Antibody Fv designs against GrpE

The target was GrpE from Actinomycetes, a nucleotide exchange factor for the chaperone DnaK.

Target sequence: MLTETGAPAETGLLKRERKTLVETCIYVRDRATSKAIADRLAWALNEVGVVEDRPAGEPFDTARHEAGGTTPTADGRLAGTIAAVEISGYTDRGQVLRAPVVTVYQGDAR

Starting Fv: VH: QVQLQQPGAELVKPGASVKLSCKASGYTFNLAESNWVKQRPGQGLEWIGNIIIVFGEIHYNEKFKNKATLTVDTSSSTAYMQLSSLTSDDSAVYYCANEVSGLLYWGQGTLVTVSA VL: DIVMTQAAPSVPVTPGESVSISCRSSKSVLFVFNNNRLYWFLQRPGQSPQLLIYRASNRASGVPDRFSGSGSGTAFTLRISRVEAEDVGVYYCLQSVMIPYTFGAGTKLELK

Co-folded model of the target and the binder:
């Protein structure tokens, strides 16, 4: 029989348990080779407010993104934009869990 | 008390295959991530690949994807690595290393010697 | 691939001294919830590797408190205070944030 006592302790425990599940889902999604498994995990994360950030094509922003490397481009319109996402970022209901690690286009003036 | 048991040594001929075992005890096998690591004499450690057991996700270092085949038998709590087309470059100690709850536990290693 | 660099291949030490061993990664190993997926291992001569530190700074059970890990992102340090003879061996860092997982080349701790 459940009692009505312990509500603050149960809330703290529930937050820790949610954190563990979110961390585990992201861990497995980072490694999933099956698209079906990866998509199911992304869907479940999104349902609880954890949104994947894959900013390919966006301008690189040192406040939001981590540079993992560069790749040259002869197209000046691409310089300073994100060429690829090496590791997905995640935001949990507006709070950043992890910034994405990205490859940035570097201009090739030659 | 997490333990990973590996046979101590295997002597094999060039061109043959060998299947190495890693028997786990002291934890729930399906909850682990099973890794394999190569170490040549006097040299460093190389990650070969792993299985995330509950999901059946298998990953290989590209260097070893045509050399090693990883499997598990959950009924016996045993991970296996088969090495194929053995050459002298394959002579090394092979460790299993299992991640359980963020901790990484090592077997004692199997010395594989490839000799005619 | 993430390259793990341990710049010093060996470090000579006198028992009782403190030493630091560094490890740098070519890309961030920081996972969610401030979890740096970074391990430190000691391999004593003739033995399998032994876990010392996980998540960059957490000591594994049974590891003496003279071992400590620090760092975040791409730069990490293992500090050993008051080195003892049993601390001799090769120290490796390992990242487990991105497949393939990669080790540093190792740093050998030797008594003078």
């Amino acid at each position: 029989m459940l009692t009505e006592t312990g509500a603050p302790a149960e809330t703290g425990l529930l937050k820790r348990e949610r954190k563990t599940l979110v961390e585990t889902c992201i861990y497995v999604r980072d490694r999933a080779t099956s698209k079906a498994i990866a998509d199911r995990l992304a869907w479940a994360l999104n349902e609880v407010g954890v949104v994947e950030d894959r900013p390919a094509g966006e301008p690189f922003d040192t406040a939001r993104h981590e540079a993992g490397g560069t790749t040259p481009t002869a197209d000046g319109r691409l310089a300073g934009t994100i060429a690829a996402v090496e590791i997905s970022g995640y935001t949990d209901r507006g709070q950043v869990l992890r910034a994405p690690v990205v490859t940035v286009y570097q201009g090739d003036a030659r | 008390q997490v333990q990973l048991q590996q046979p101590g040594a295997e002597l094999v001929k060039p061109g043959a295959s060998v299947k190495l075992s890693c028997k786990a005890s002291g934890y729930t096998f399906n909850l682990a991530e099973s890794n394999w690591v190569k170490q040549r004499p006097g040299q460093g450690l190389e990650w070969i690949g792993n299985i995330i057991i509950v999901f059946g996700e298998i990953h290989y270092n590209e260097k070893f994807k045509n050399k090693a085949t990883l499997t598990v038998d959950t009924s016996s709590s045993t991970a296996y690595m088969q090495l194929s087309s053995l050459t002298s470059d394959d002579s090394a100690v092979y460790y299993c290393a299992n991640e359980v709850s963020g901790l990484l536990y090592w077997g004692q290693g199997t010395l594989v010697t490839v000799s005619a | 691939d993430i390259v793990m660099t341990q710049a010093a291949p060996s470090v000579p030490v006198t028992p009782g001294e403190s030493v630091s061993i560094s490890c740098r990664s070519s890309k961030s190993v920081l996972f969610v919830f401030n979890n740096n997926r970074l391990y430190w291992f000691l391999q004593r001569p003739g033995q399998s590797p032994q876990l010392l530190i996980y998540r960059a700074s957490n000591r594994a059970s049974g590891v003496p408190d003279r071992f400590s890990g620090s760092g975040s992102g791409t730069a990490f340090t293992l500090r050993i205070s008051r080195v003892e003879a049993e601390d001799v061996g090769v120290y490796y860092c390992l990242q487990s944030v991105m497949i393939p997982y990669t080790f540093g080349a190792g740093t050998k701790l030797e008594l003078k």

The site comprised a helical stretch from Lys19 to Arg31, loop residues Ala32, Thr33, Glu66 and Gly68, and strand residues Glu86, Ile87, Leu97, Arg98 and Val101. Binder residues are marked VH or VL and numbered sequentially along each chain; unmarked residues are the target's. All structures were predicted, and every effect reflects a computed interface score rather than a measurement.

Design 1. Four VL mutations, phenylalanine 33 to glutamine, arginine 37 to leucine, serine 96 to tryptophan and valine 97 to glutamine, ranked lower than the start. The Fv adopted a different pose. VL Phe33 had covered Lys19, Val22, Glu23 and Leu97, whereas the glutamine lay against Thr33 and Ser34. The other three positions lost steady contact, including the backbone hydrogen bond from VL Ser96 to Arg31.

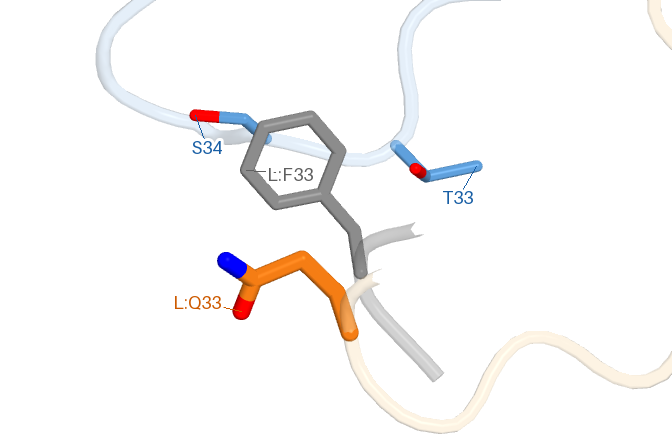
VL phenylalanine 33 to glutamine near Thr33 and Ser34, with the old binder laid onto the new pose (old side chain gray, new orange, target blue). Each close-up shows one of several predicted models, with close polar atoms joined by dashes; a bond that most other predictions lack is treated as absent in the text.

Design 2. With VL phenylalanine 31 to leucine, predicted affinity fell sharply. The ring had rested on Glu23, Ile26, Tyr27 and Arg98, and the variant could not be placed reliably. In this background, the smaller leucine may have covered too little of that surface.

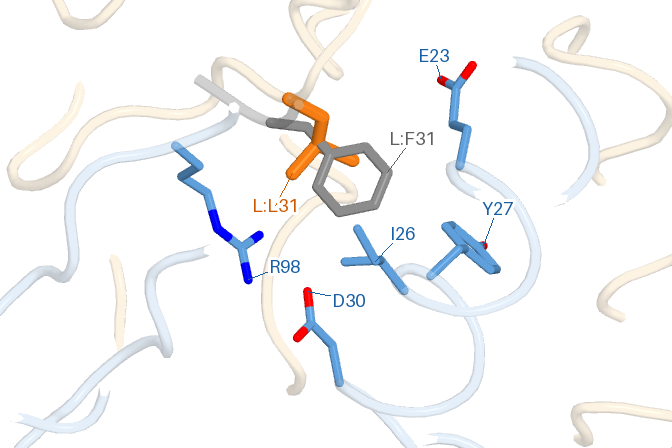
VL phenylalanine 31 to leucine, laid onto the earlier pose beside Glu23, Ile26, Tyr27 and Arg98.

Design 3. Combining VH glutamate 57 to valine with VL serine 28 to alanine and serine 96 to valine was far inferior by the score. No dependable pose emerged. Valine could not reproduce the side-chain hydrogen bonds from VH Glu57 to Thr33, but either serine mutation could also have been responsible.

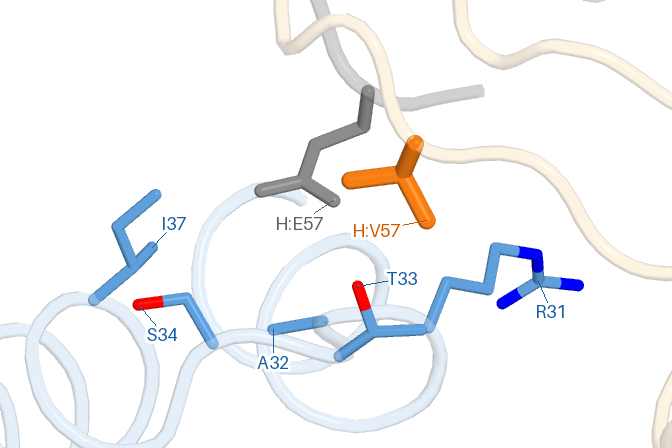
VH glutamate 57 to valine near Arg31, Ala32 and Thr33.

Design 4. VH glutamate 57 to methionine was predicted to strengthen binding. Glutamate had touched Ala32 and hydrogen-bonded to Thr33; methionine gave up those bonds and packed against Val28, Arg31 and Ala32. A long, flexible, nonpolar side chain apparently suited the end of this helix. Around Tyr27, VH Ile52 gained packing while VH Glu99 and VL Arg37 lost contacts. This became the best design so far.

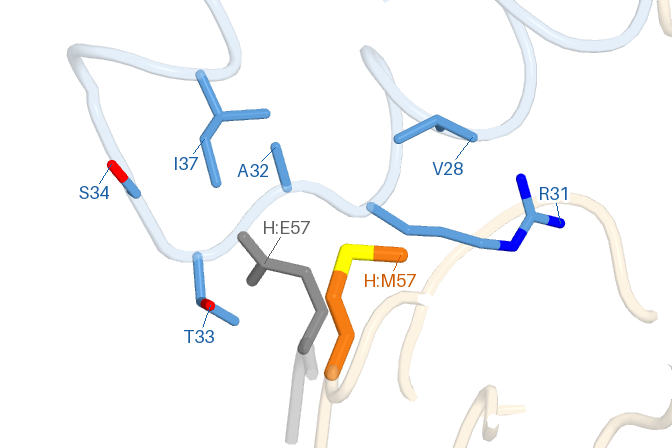
VH glutamate 57 to methionine near Val28, Arg31, Ala32 and Thr33.

Design 5. Computed binding went up with VH leucine 31 to glycine plus VL phenylalanine 31 to leucine and valine 97 to leucine. VL Leu31 kept Glu23 and Tyr27 and formed a backbone hydrogen bond to Arg98. VL Leu97 reached Ile87 and bonded through its backbone to Arg31, which valine had only grazed. VL Ser28 gained a backbone bond to Glu66, while VH position 31 remained out of contact. The leucine from design 2 was thus tolerated in new surroundings. All three mutations were carried forward.

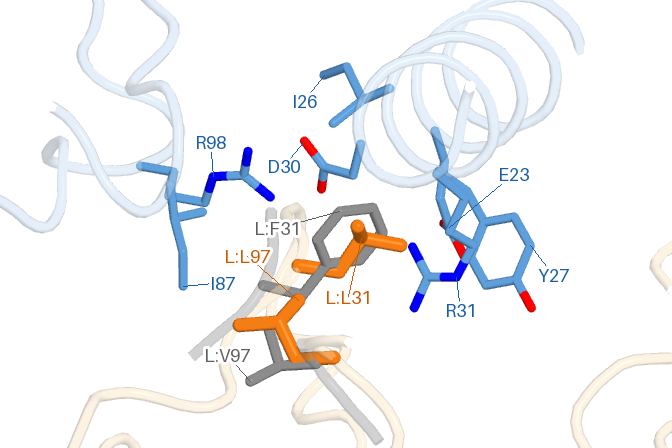
VL phenylalanine 31 to leucine and valine 97 to leucine among Glu23, Tyr27, Arg31, Ile87 and Arg98.

Design 6. VL valine 32 to proline, arginine 55 to lysine and leucine 97 to phenylalanine ranked far lower than design 5. The pose became uncertain. VL Val32 had packed on Glu23, Ile26 and Leu97, and proline may have distorted its loop; alternatively, phenylalanine may have fitted poorly beside Ile87.

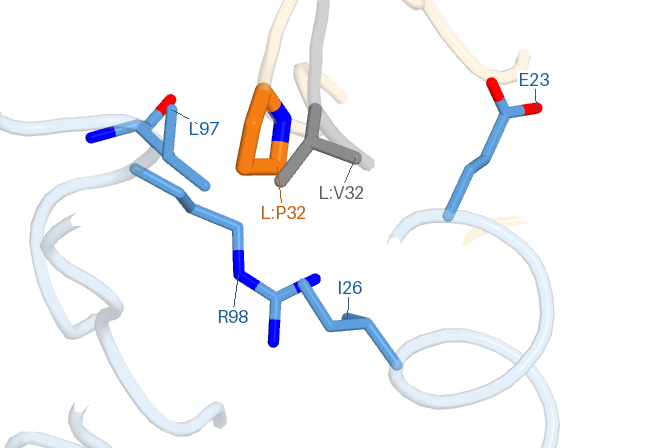
VL valine 32 to proline, laid onto the earlier pose beside Glu23, Ile26, Leu97 and Arg98.

Design 7. VH isoleucine 58 to histidine left predicted affinity about unchanged. Both side chains only brushed Thr33, so their chemistry probably mattered little. The mutation was not kept.

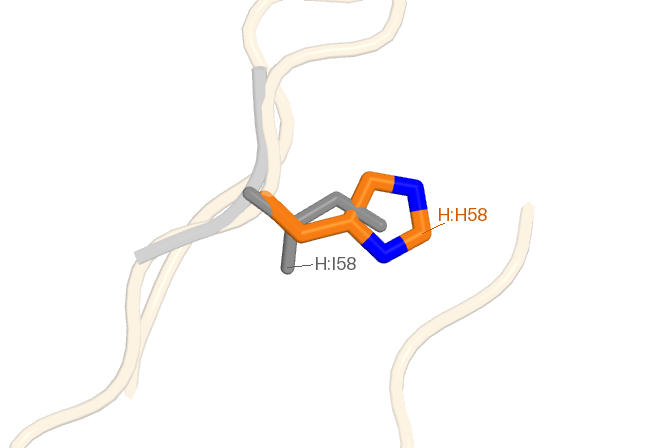
VH isoleucine 58 to histidine, with no target residue close enough to draw.

Design 8. VH phenylalanine 55 to tyrosine ranked about level with design 5. Either ring packed on Val28, and the added hydroxyl brought no evident benefit. Phenylalanine stayed.

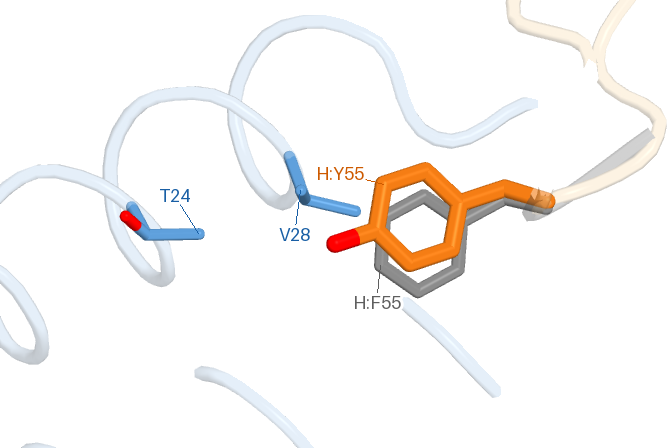
VH phenylalanine 55 to tyrosine near Thr24 and Val28.

Design 9. VH glutamate 99 to glutamine, together with VL leucine 31 to threonine, arginine 37 to tyrosine and arginine 55 to methionine, was predicted to weaken binding greatly. The model found no convincing placement. Only VL Leu31 among these had been packing on the target, making the short, polar threonine a plausible but unproven cause.

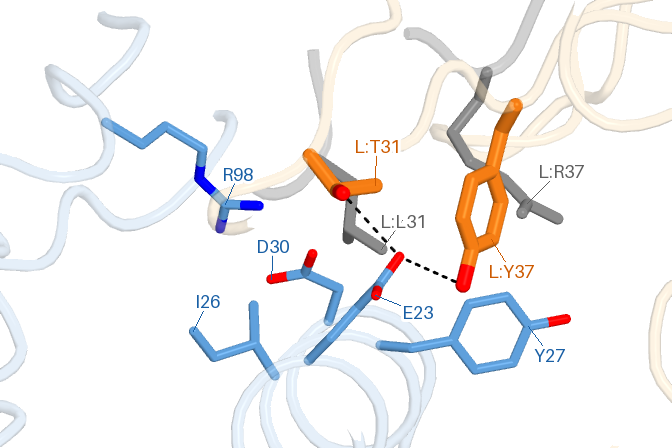
VL leucine 31 to threonine and arginine 37 to tyrosine near Glu23, Ile26, Tyr27 and Arg98.

Design 10. Predicted affinity fell steeply with VL serine 28 to threonine, asparagine 35 to serine and leucine 97 to lysine. VL Thr28 preserved the backbone bond to Glu66, and VL Ser35 still bonded to Glu23 but no longer packed on it. VL Lys97 lost the Ile87 packing and the Arg31 bond. Its positive charge was probably unwelcome near Arg31 and Arg98.

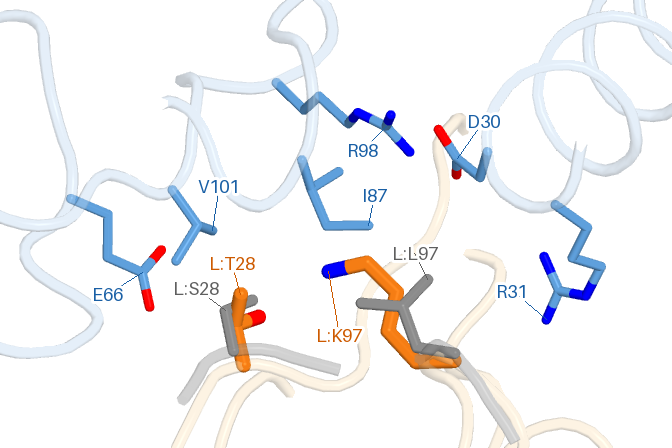
VL leucine 97 to lysine and serine 28 to threonine near Arg31, Glu66, Ile87 and Arg98.

Design 11. VH methionine 57 to threonine, with VL arginine 37 to phenylalanine and tyrosine 101 to isoleucine, ranked much lower. No reliable complex was obtained. Threonine lacked methionine's reach across Val28, Arg31 and Ala32, and isoleucine could not replace the hydrogen bond from VL Tyr101 to Arg31. Either might have outweighed removing the positive VL Arg37 from beside Arg31.

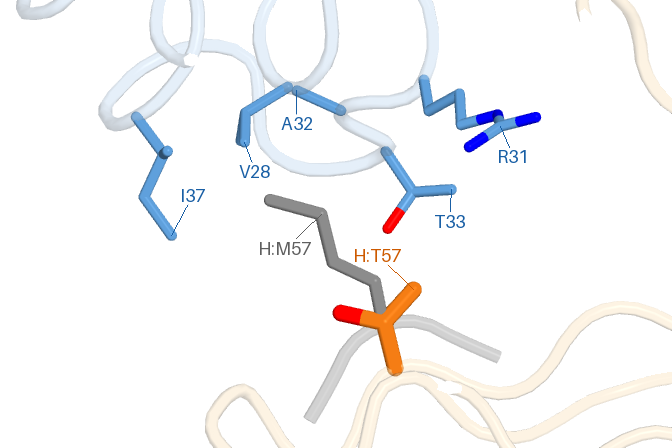
VH methionine 57 to threonine near Val28, Arg31 and Ala32.

Design 12. Computed binding went far down with VH serine 34 to threonine and methionine 57 to glutamate plus VL methionine 98 to glutamine. VH Glu57 recovered its Thr33 bonds but gave up Val28 and Arg31, reversing the exchange in design 4. VL Gln98 kept Ile87 but lost Glu86, and VH position 34 made no steady contact. Reduced packing was the likeliest explanation.

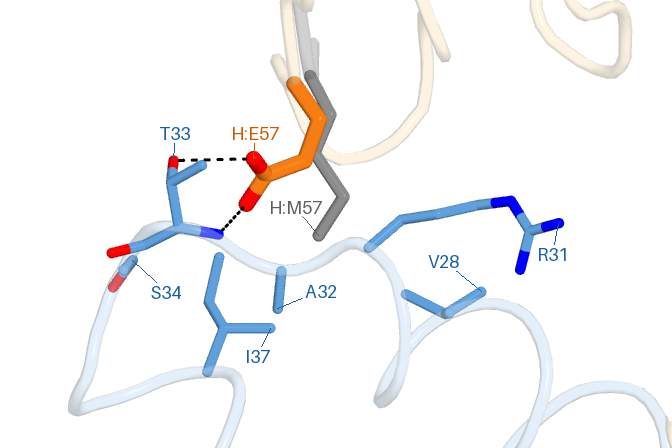
VH methionine 57 to glutamate near Val28, Arg31, Ala32 and Thr33.

Design 13. VL tyrosine 101 to aspartate was about equal to design 5 by the score. A salt bridge replaced the hydrogen bond to Arg31, and VL Arg37 no longer sat close to that like charge. Packing was gained elsewhere, but the backbone bonds from VL Ser28 and VL Leu97 disappeared, perhaps cancelling the benefit. Design 5 remained the best so far.

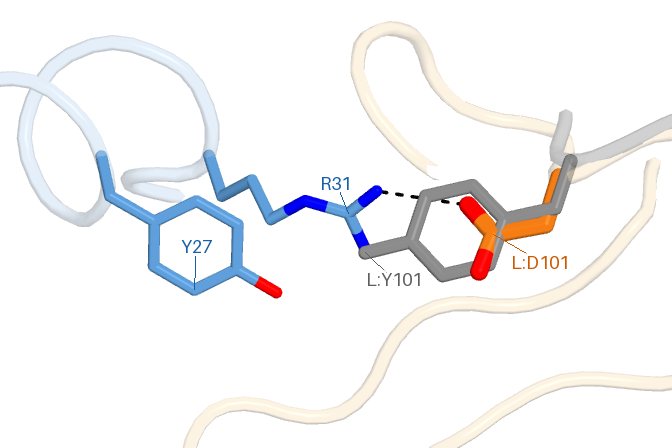
VL tyrosine 101 to aspartate near Tyr27 and Arg31.

Design 14. VL serine 28 to aspartate, leucine 30 to serine, arginine 37 to leucine and leucine 97 to phenylalanine together ranked far lower. The pose shifted, leaving all four without steady contact and removing their links to Glu66, Arg31 and Ile87. Aspartate may have been repelled by Glu66, though no mutation was isolated.

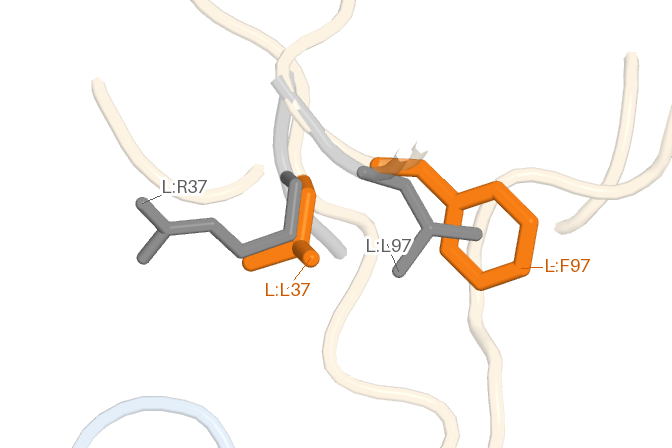
VL leucine 97 to phenylalanine and arginine 37 to leucine, with the old binder laid onto the new pose and no target residue close enough to draw.

Design 15. Predicted affinity rose with VH asparagine 30 to threonine and isoleucine 52 to methionine plus VL leucine 30 to phenylalanine and tyrosine 101 to aspartate. VL Phe30 packed on Arg98, which leucine had only skimmed; aromatic rings sit well against arginine. VH Met52 retained Tyr27 and Arg31, and VH Thr30 made no steady contact. VL Asp101 again paired with Arg31, and the same two backbone bonds were lost. VL Arg37 now bonded to Tyr27, and VL Arg55 paired with Glu23. Since the aspartate alone had been neutral, the gain presumably needed at least one companion. This became the best design so far.

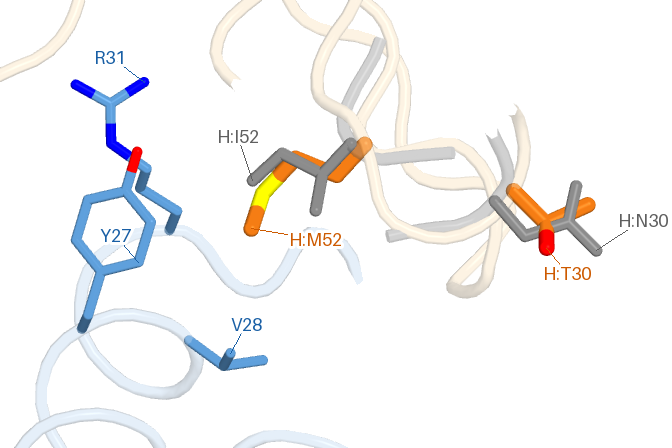
VH isoleucine 52 to methionine and asparagine 30 to threonine, with Tyr27, Val28 and Arg31.

Design 16. VH glutamate 99 to aspartate, with VL phenylalanine 33 to tyrosine, arginine 55 to tyrosine and leucine 97 to isoleucine, ranked about the same as design 15. VL Tyr33 preserved the ring's contacts, and VH Asp99 lost only a marginal one. The Glu23 salt bridge vanished and Ile87 packing faded; the contacts did not explain why this cost so little. None was kept.

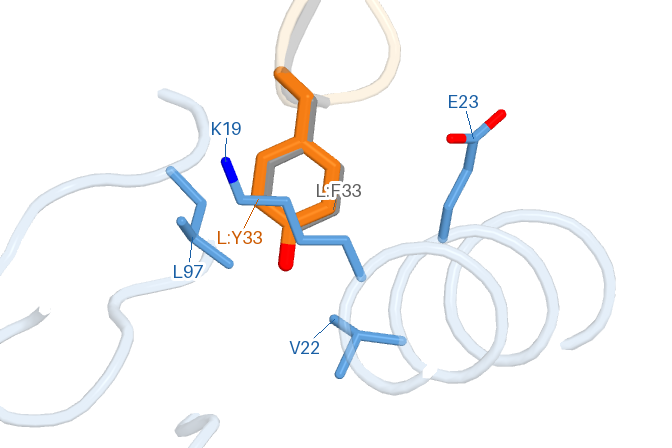
VL phenylalanine 33 to tyrosine against Lys19, Val22, Glu23 and Leu97.

Design 15 was the overall best, ranking far higher than the start with a confidently predicted interface. It combined the mutations from designs 4, 5 and 15.

Final Fv: VH: QVQLQQPGAELVKPGASVKLSCKASGYTFTGAESNWVKQRPGQGLEWIGNIMIVFGMIHYNEKFKNKATLTVDTSSSTAYMQLSSLTSDDSAVYYCANEVSGLLYWGQGTLVTVSA VL: DIVMTQAAPSVPVTPGESVSISCRSSKSVFLVFNNNRLYWFLQRPGQSPQLLIYRASNRASGVPDRFSGSGSGTAFTLRISRVEAEDVGVYYCLQSLMIPDTFGAGTKLELK

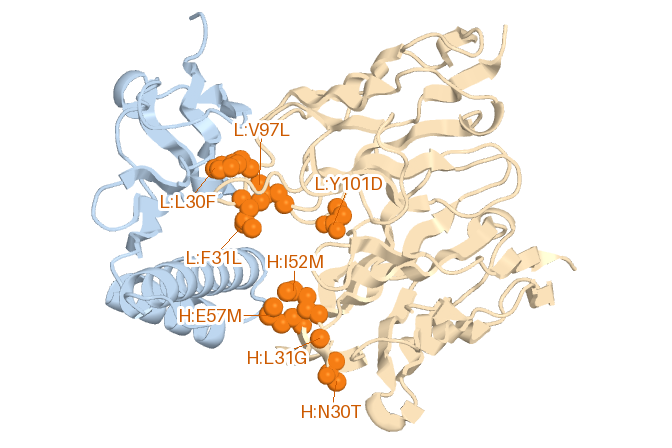
The final complex, with the target pale blue, the binder pale orange and side chains differing from the start as orange spheres.

The predictions favored nonpolar cover along the target helix: an aromatic ring at VL 33 over Lys19, Val22, Glu23 and Leu97, valine at VL 32, and leucine or phenylalanine at VL 31, depending on context. VH supplied methionine or isoleucine at 52 against Tyr27 and Arg31, a ring at 55 on Val28, and methionine at 57 by Ala32, the only gain isolated to one mutation. On the strands, the favored design placed VL Phe30 on Arg98 and VL Leu97 and Met98 on Ile87.

Polar partners completed the modelled interface: VL Asp101 or Tyr101 for Arg31, VH Glu33 for Tyr27, VL Asn35 for Glu23 and VL Lys27 for Glu86. The predictions argued against glutamate at VH 57. Less certainly, because these came only in combinations, they disfavored short branched residues there, polar residues at VL 31 or 33, proline at VL 32, and lysine or phenylalanine at VL 97.